# Fitting a helical minibinder to an XRE-family regulator

The surface covered by this binder is a largely hydrophobic patch formed by several helices, with a tryptophan, a histidine and a glutamine along one side. It belongs to the target, a transcriptional regulator with an XRE-family HTH domain from Actinomycetota.

Target sequence: MATARPTPMAVNRALAQAGTHLATWRRLQQLTSEQVADRAGVSRTTLHRLESGAGASLENTLRVARALGVMDLLVASIDPYNSDVGRLRADEELPQRVRRPAQPRRQTGAES

Starting binder, 74 residues: SSSLSSDEIEAIILLKFMAALAKGLADVLRRRKAALSSSGSSSDIDRLSRMIRDAEESAESMEKAAEEIAFASS

This is the structural model for those sequences.
């Protein structure tokens, strides 16, 4: 078991990218850092560190994700059969085109 | 197989969560881009395309980082 440990640099780079995406989610919802921090129950400094990737903890990340309304993405990501996470965000105009049963053609008659 | 430390488990879960957020972001942006294709400016469409690509590449990096933590511990 003399394999190298996971490189902290790769993890830190991934967390910095994740922080950028959290900030994008916040901006898409037109929320300020103060509003999100307030909703999440974290300081503005904690939120800024999270959005930069410098101070992420699992708890604070979940608090912020809940404040942004994206907690359901976490639940879906651990569900092995749910790969269409974006479809669970109906607020984002994800129309579900529901086809009627295969017998839609002509009704049997004079109706339209 | 050796057990993962609590810090390693937390890092793996965090990275997978962030990957899911990035994938969800890409999906939302893709839908907005499609909605703008009939009436949106080309600069807005180009910006959305870059953001989509960035989010998808980020998700791939995050999943890879999580796998490397798990693999190094096994």
């Amino acid at each position: 078991m003399a394999t190298a440990r996971p490189t902290p640099m790769a993890v830190n780079r991934a967390l910095a990218q994740a922080g950028t995406h959290l900030a994008t989610w916040r901006r898409l919802q037109q929320l300020t850092s103060e509003q999100v921090a307030d909703r999440a129950g974290v300081s503005r400094t904690t939120l800024h560190r999270l959005e930069s990737g410098a101070g992420a903890s699992l708890e604070n990340t979940l608090r912020v994700a809940r404040a942004l309304g994206v907690m359901d993405l976490l639940v879906a990501s651990i569900d092995p059969y749910n790969s269409d996470v974006g479809r669970l965000r109906a607020d984002e105009e994800l129309p579900q085109r529901v086809r009627r049963p295969a017998q839609p053609r002509r009704q049997t008659g004079a109706e339209s | 197989s050796s057990s993962l430390s609590s810090d390693e488990i937390e890092a793996i879960i965090l990275l997978k969560f962030m990957a899911a957020l990035a994938k969800g972001l890409a999906d939302v942006l893709r839908r907005r881009k499609a909605a703008l294709s009939s009436s949106g400016s080309s600069s807005d469409i180009d910006r959305l395309s870059r953001m989509i690509r960035d989010a998808e590449e980020s998700a791939e990096s995050m999943e890879k980082a999580a796998e490397e933590i798990a693999f190094a511990s096994s």

Binder helix 1 lays a row of nonpolar side chains against target residues including L22, W25, L58 and L74, while helix 2 runs past target V11, Q17 and H21. All structures here are computed, and every change in binding is a prediction rather than a measurement. Each variant edits the working design, the best binder so far.

## 1. S61T

Binder S61, on helix 2, grazes target Q17. With threonine here, predicted binding is essentially unchanged, and the edit is not kept. T61 brushes target A14 and Q17, and binder A65 gains contact with target V11. The added methyl group is probably too peripheral to matter.

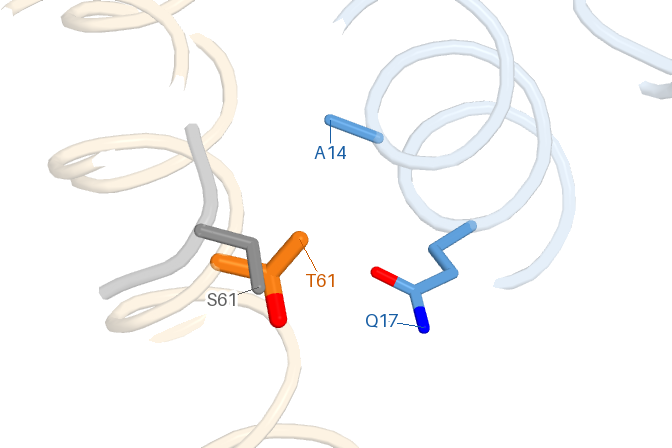
S61T beside target A14 and Q17, with the old side chain gray, the new one orange and target residues blue. Only one of the repeated predictions is pictured each time, with dashes for its possible hydrogen bonds; the description keeps to bonds found in a majority of the models.

## 2. R32N

On helix 1, binder R32 just reaches target L28. The variant is predicted to bind about as well and is set aside. The pose shifts and the shorter asparagine has no consistent partner, suggesting that the arginine contributes little in this design.

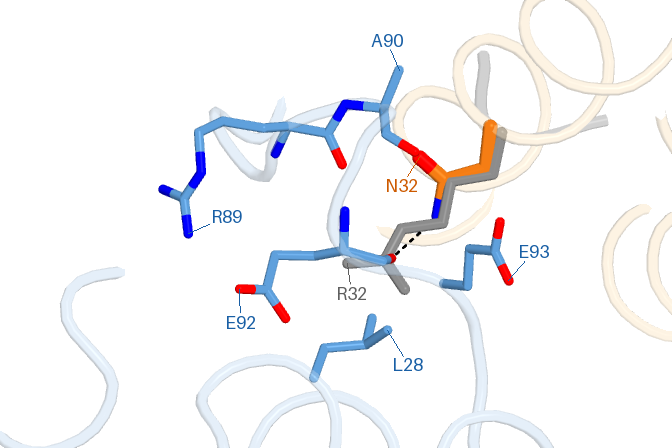
R32N with target L28, R89, A90, E92 and E93.

## 3. S58T and I69L

Both edits fall on helix 2, where S58 contacts target Q17 and hydrogen-bonds to target H21, and I69 rests against target P6 and V11. The pair is predicted to weaken binding and is dropped. The binder cannot be placed reliably. Altered branching may spoil the fit at either site, but the two effects cannot be separated.

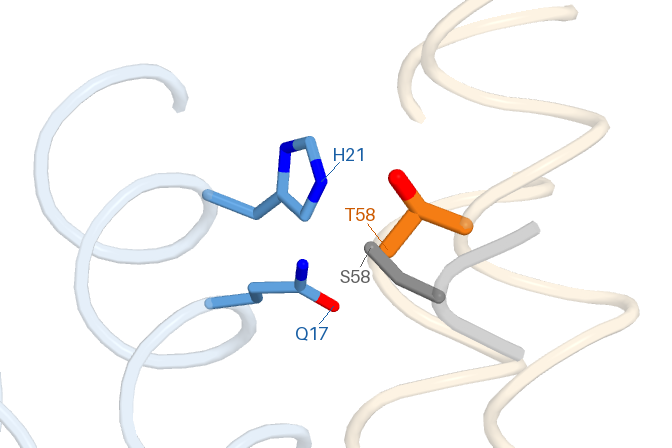
S58T with target Q17 and H21.

## 4. A20G

Binder A20, on helix 1, lightly touches target L73 and S77. Removing its methyl group leaves predicted binding about level, so alanine stays. Glycine keeps both light contacts. Binder K16 gains a backbone hydrogen bond with target S77 while binder E10 loses its bond to target L58, changes that may offset each other.

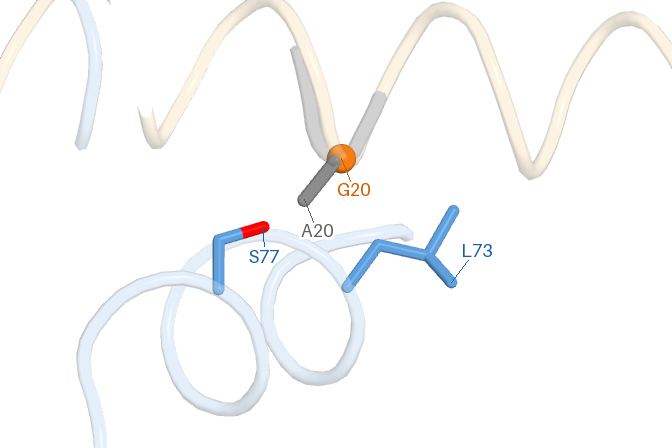
A20G with target L73 and S77.

## 5. F17L

The ring of binder F17, on helix 1, sits among target T61, L62, A65 and L74. Predicted binding is much the same with leucine, and F17 is retained. In a shifted pose, L17 meets target L74 and I78, and binder L21 settles against target W25, though binder L14 leaves target T61. This hydrophobic region appears to accept either nonpolar shape.

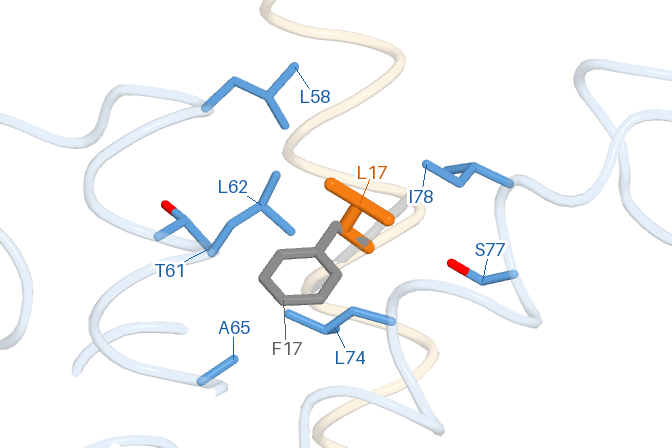
F17L among target L58, T61, L62, A65, L74 and I78.

## 6. S58Q and M62F

On helix 2, binder S58 hydrogen-bonds to target H21, and binder M62 lies across target A14, Q17 and A18. This variant is predicted to bind far worse and is discarded. No dependable arrangement of the complex emerges. A longer polar side chain or a rigid ring could crowd the target helix, but neither edit is tested alone.

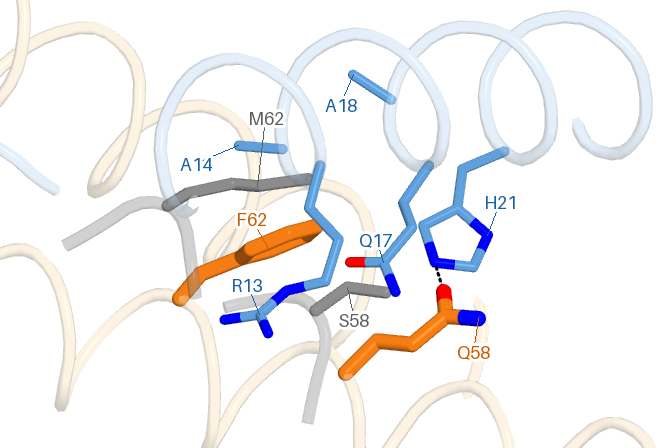
S58Q and M62F with target R13, A14, Q17, A18 and H21.

## 7. E10F

Binder E10, early in helix 1, leans on target L58 and hydrogen-bonds to its backbone. Predicted binding is greatly reduced by phenylalanine, which is rejected. The binder's placement becomes uncertain. Since variant 4 loses the same hydrogen bond at no evident cost, the bulky ring is the likelier cause.

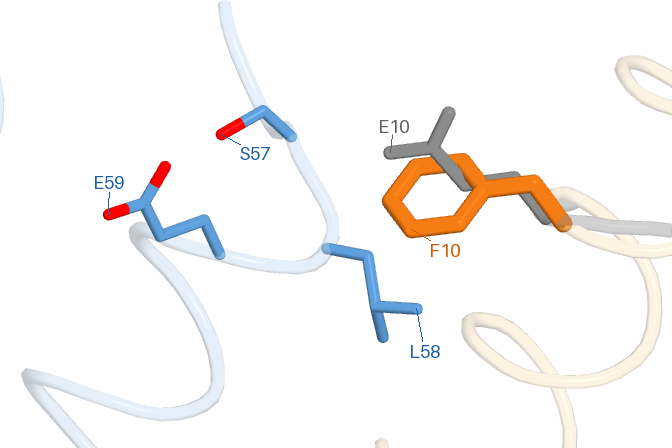
E10F laid onto the working design's pose, with target S57, L58 and E59.

## 8. D54G and A55L

These neighbors on helix 2 each make only glancing contact with target H21. Together the edits are predicted to weaken binding sharply, and neither is kept. There is no trustworthy pose to inspect. Glycine may destabilize the helix, leucine may crowd the histidine, or both.

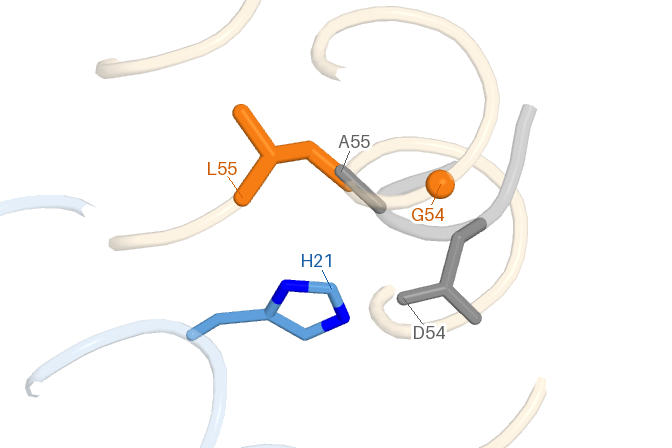
D54G and A55L with target H21.

## 9. L14K

Binder L14, on helix 1, contacts target L15, A56, L58 and T61. Lysine leaves predicted binding roughly unchanged and is not adopted. The pose shifts, and of those partners K14 keeps only L58, while binder R32 gains contact with target L28. Lysine's hydrocarbon stem may partly stand in for leucine.

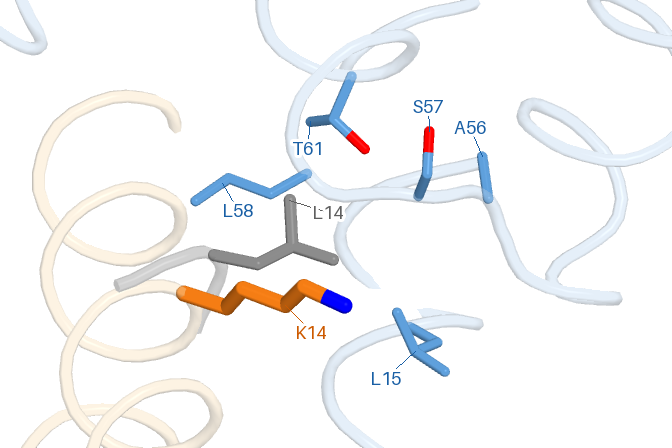
L14K with target L15, A56, S57, L58 and T61.

## 10. S2Q and L29I

Neither binder S2, in the N-terminal loop, nor binder L29, on helix 1, touches the target consistently. The variant is predicted to bind about equally well, so the working design stands. The new residues also lack steady partners, which may explain the tie, although the pose moves and contacts with target V11 and L22 are lost.

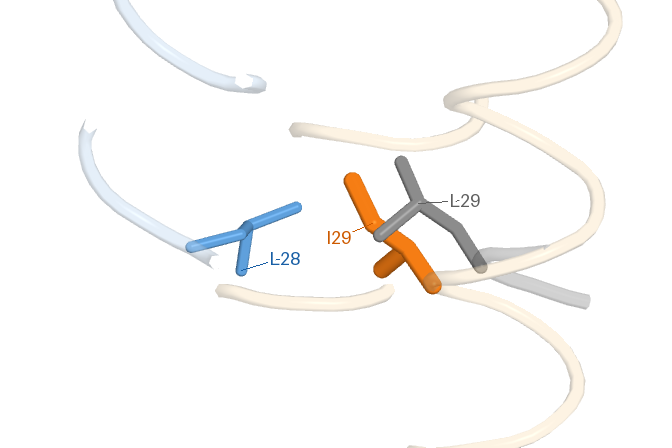
L29I with target L28.

## 11. S2M

Binder S2, still without a regular target partner, is now edited alone. Predicted binding is effectively unchanged, and serine remains. Methionine finds no lasting contact either, so this loop position seems to lie outside the interface.

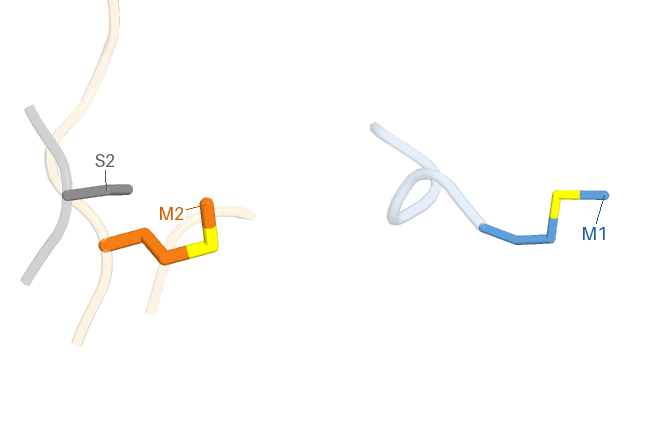
S2M with target M1.

## 12. L25F

Binder L25, on helix 1, nestles between target H21, T24 and W25. Phenylalanine is predicted to weaken binding severely and is not kept. The complex cannot be modelled with confidence. Both side chains are hydrophobic, so the likely problem is a ring too large or too flat for this site.

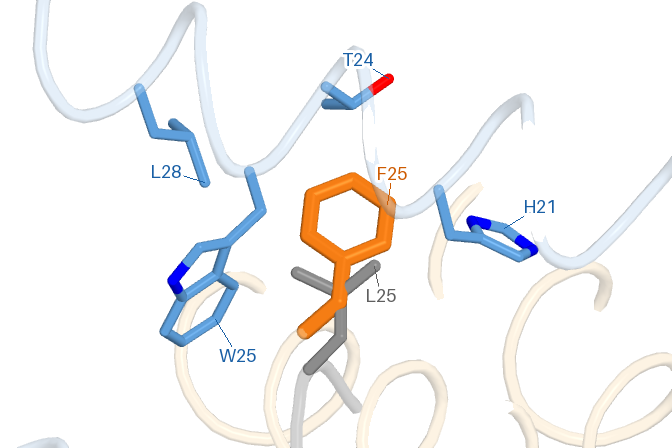
L25F with target H21, T24, W25 and L28.

## 13. L21S

One turn earlier, binder L21 presses against target V70 and L73 and has a backbone hydrogen bond with target W25. The serine variant is predicted to bind much worse, so leucine stays. No reliable pose is found. A small polar side chain would probably leave this hydrophobic part of the target poorly covered.

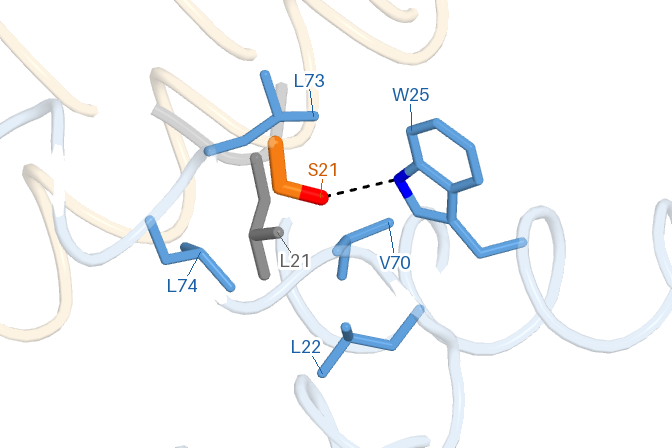
L21S with target L22, W25, V70, L73 and L74.

## 14. G24W and V28R

On helix 1, binder G24 skims target W25 and L73, and binder V28 rests on target W25. Predicted binding is reduced, and both edits are dropped. Binder W24 reaches target V70 and L73, and binder R28 lies against target W25. However, the pose shifts and binder L21 loses its backbone hydrogen bond. The added bulk may make contacts at the expense of the existing fit, though neither edit can be singled out.

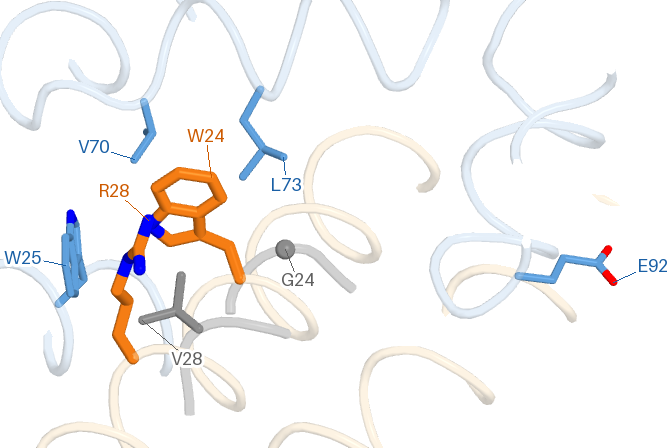
G24W and V28R with target W25, V70, L73 and E92.

## 15. M18A

Binder M18, in the middle of helix 1, contacts target A18, L22 and T61. Alanine is predicted to strengthen binding greatly, and this variant becomes the working design.

Of those partners, the alanine keeps only target A18, and the binder shifts. Binder I13 and F17 now meet target I78, and binder K16 meets target S77. In exchange, binder I13 leaves target L58, binder L14 leaves target T61, and binder E10 loses its hydrogen bond. A plausible reading is that methionine acts as a wedge, and removing it lets the whole helix seat better.

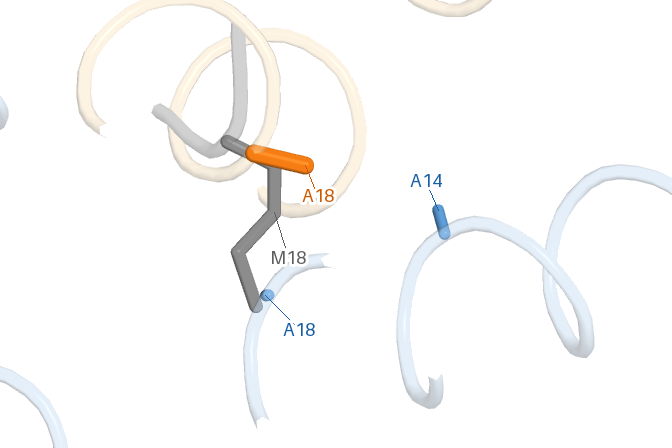
M18A with target A14 and A18, the unedited binder laid onto the variant's pose.

## 16. E10V and M62E

With M18A in place, binder E10 on helix 1 has no consistent partner, and binder M62 on helix 2 contacts target Q17. Predicted binding is improved, and both edits join the working design. Binder V10 brushes target V11, while binder E62 keeps the Q17 contact and adds a hydrogen bond to target H21. Binder R32 also gains contact with target L28. A carboxylate is a good acceptor for a histidine NH, which may explain the gain, but the credit belongs to the pair.

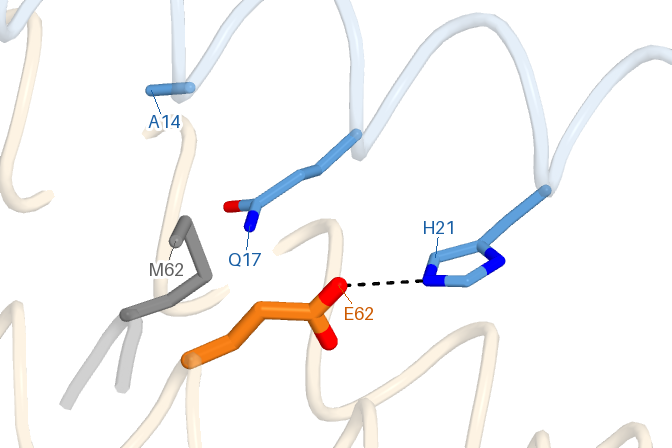
M62E with target A14, Q17 and H21.

## 17. A22L

Binder A22, on helix 1, sits against target H21. With leucine, the design is predicted to bind far worse, and alanine is retained. Binder L22 still touches the histidine, but binder L25 loses it, and binder L29 and R32 lose their respective contact and hydrogen bond with target L28. The larger side chain probably props this end of the helix away from the target.

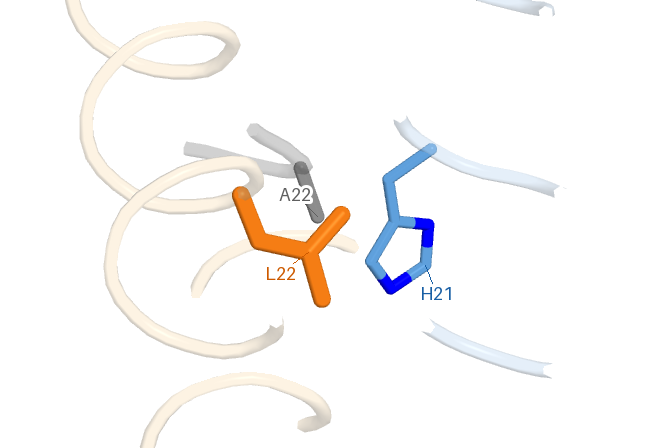
A22L with target H21.

## 18. L21G and L25H

On helix 1, binder L21 now contacts target H21, L22, W25, V70 and L74, and binder L25 contacts target H21, T24 and W25. Predicted binding is greatly reduced, and the pair is rejected. The binder has no well-defined placement. Losing two well-packed leucines probably strips the interface of its hydrophobic center, in line with variants 12 and 13, and glycine may also loosen the helix.

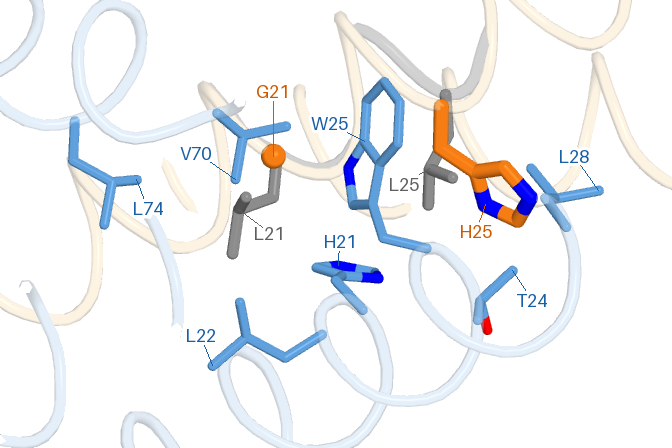
L21G and L25H laid onto the working design's pose, with target H21, L22, T24, W25, V70 and L74.

## What this target wants from a binder

The best design is variant 16, carrying E10V, M18A and M62E. It is predicted to bind far better than the starting binder, and its interface is modelled with confidence.

Final sequence: SSSLSSDEIVAIILLKFAAALAKGLADVLRRRKAALSSSGSSSDIDRLSRMIRDAEESAESEEKAAEEIAFASS

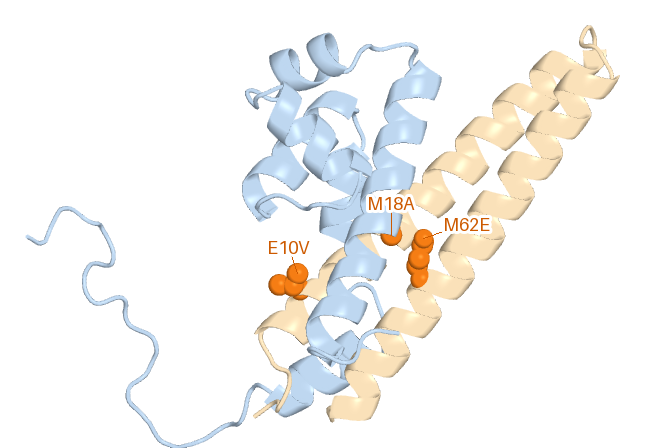
The final complex, with the target pale blue, the binder pale orange and side chains that differ from the start as orange spheres.

The predictions favor a helix anchored by leucines at binder positions 21 and 25, set against target H21, W25 and their neighbors. Binder F17 covers the patch around target L62, L74 and I78, although leucine serves about as well in the starting design. Beside these anchors, alanine is favored at binder positions 18 and 22, apparently because the target helix needs room to come close.

At the polar edge, the favored design offers target H21 hydrogen bonds from binder S58 and E62, although the separate value of each is untested. The predictions argue against aromatic rings at binder positions 10 and 25, a small or polar residue at 21, and long side chains at 18 and 22. On this surface, a close fit of the whole helix appears to matter more than extra bulk at any one position.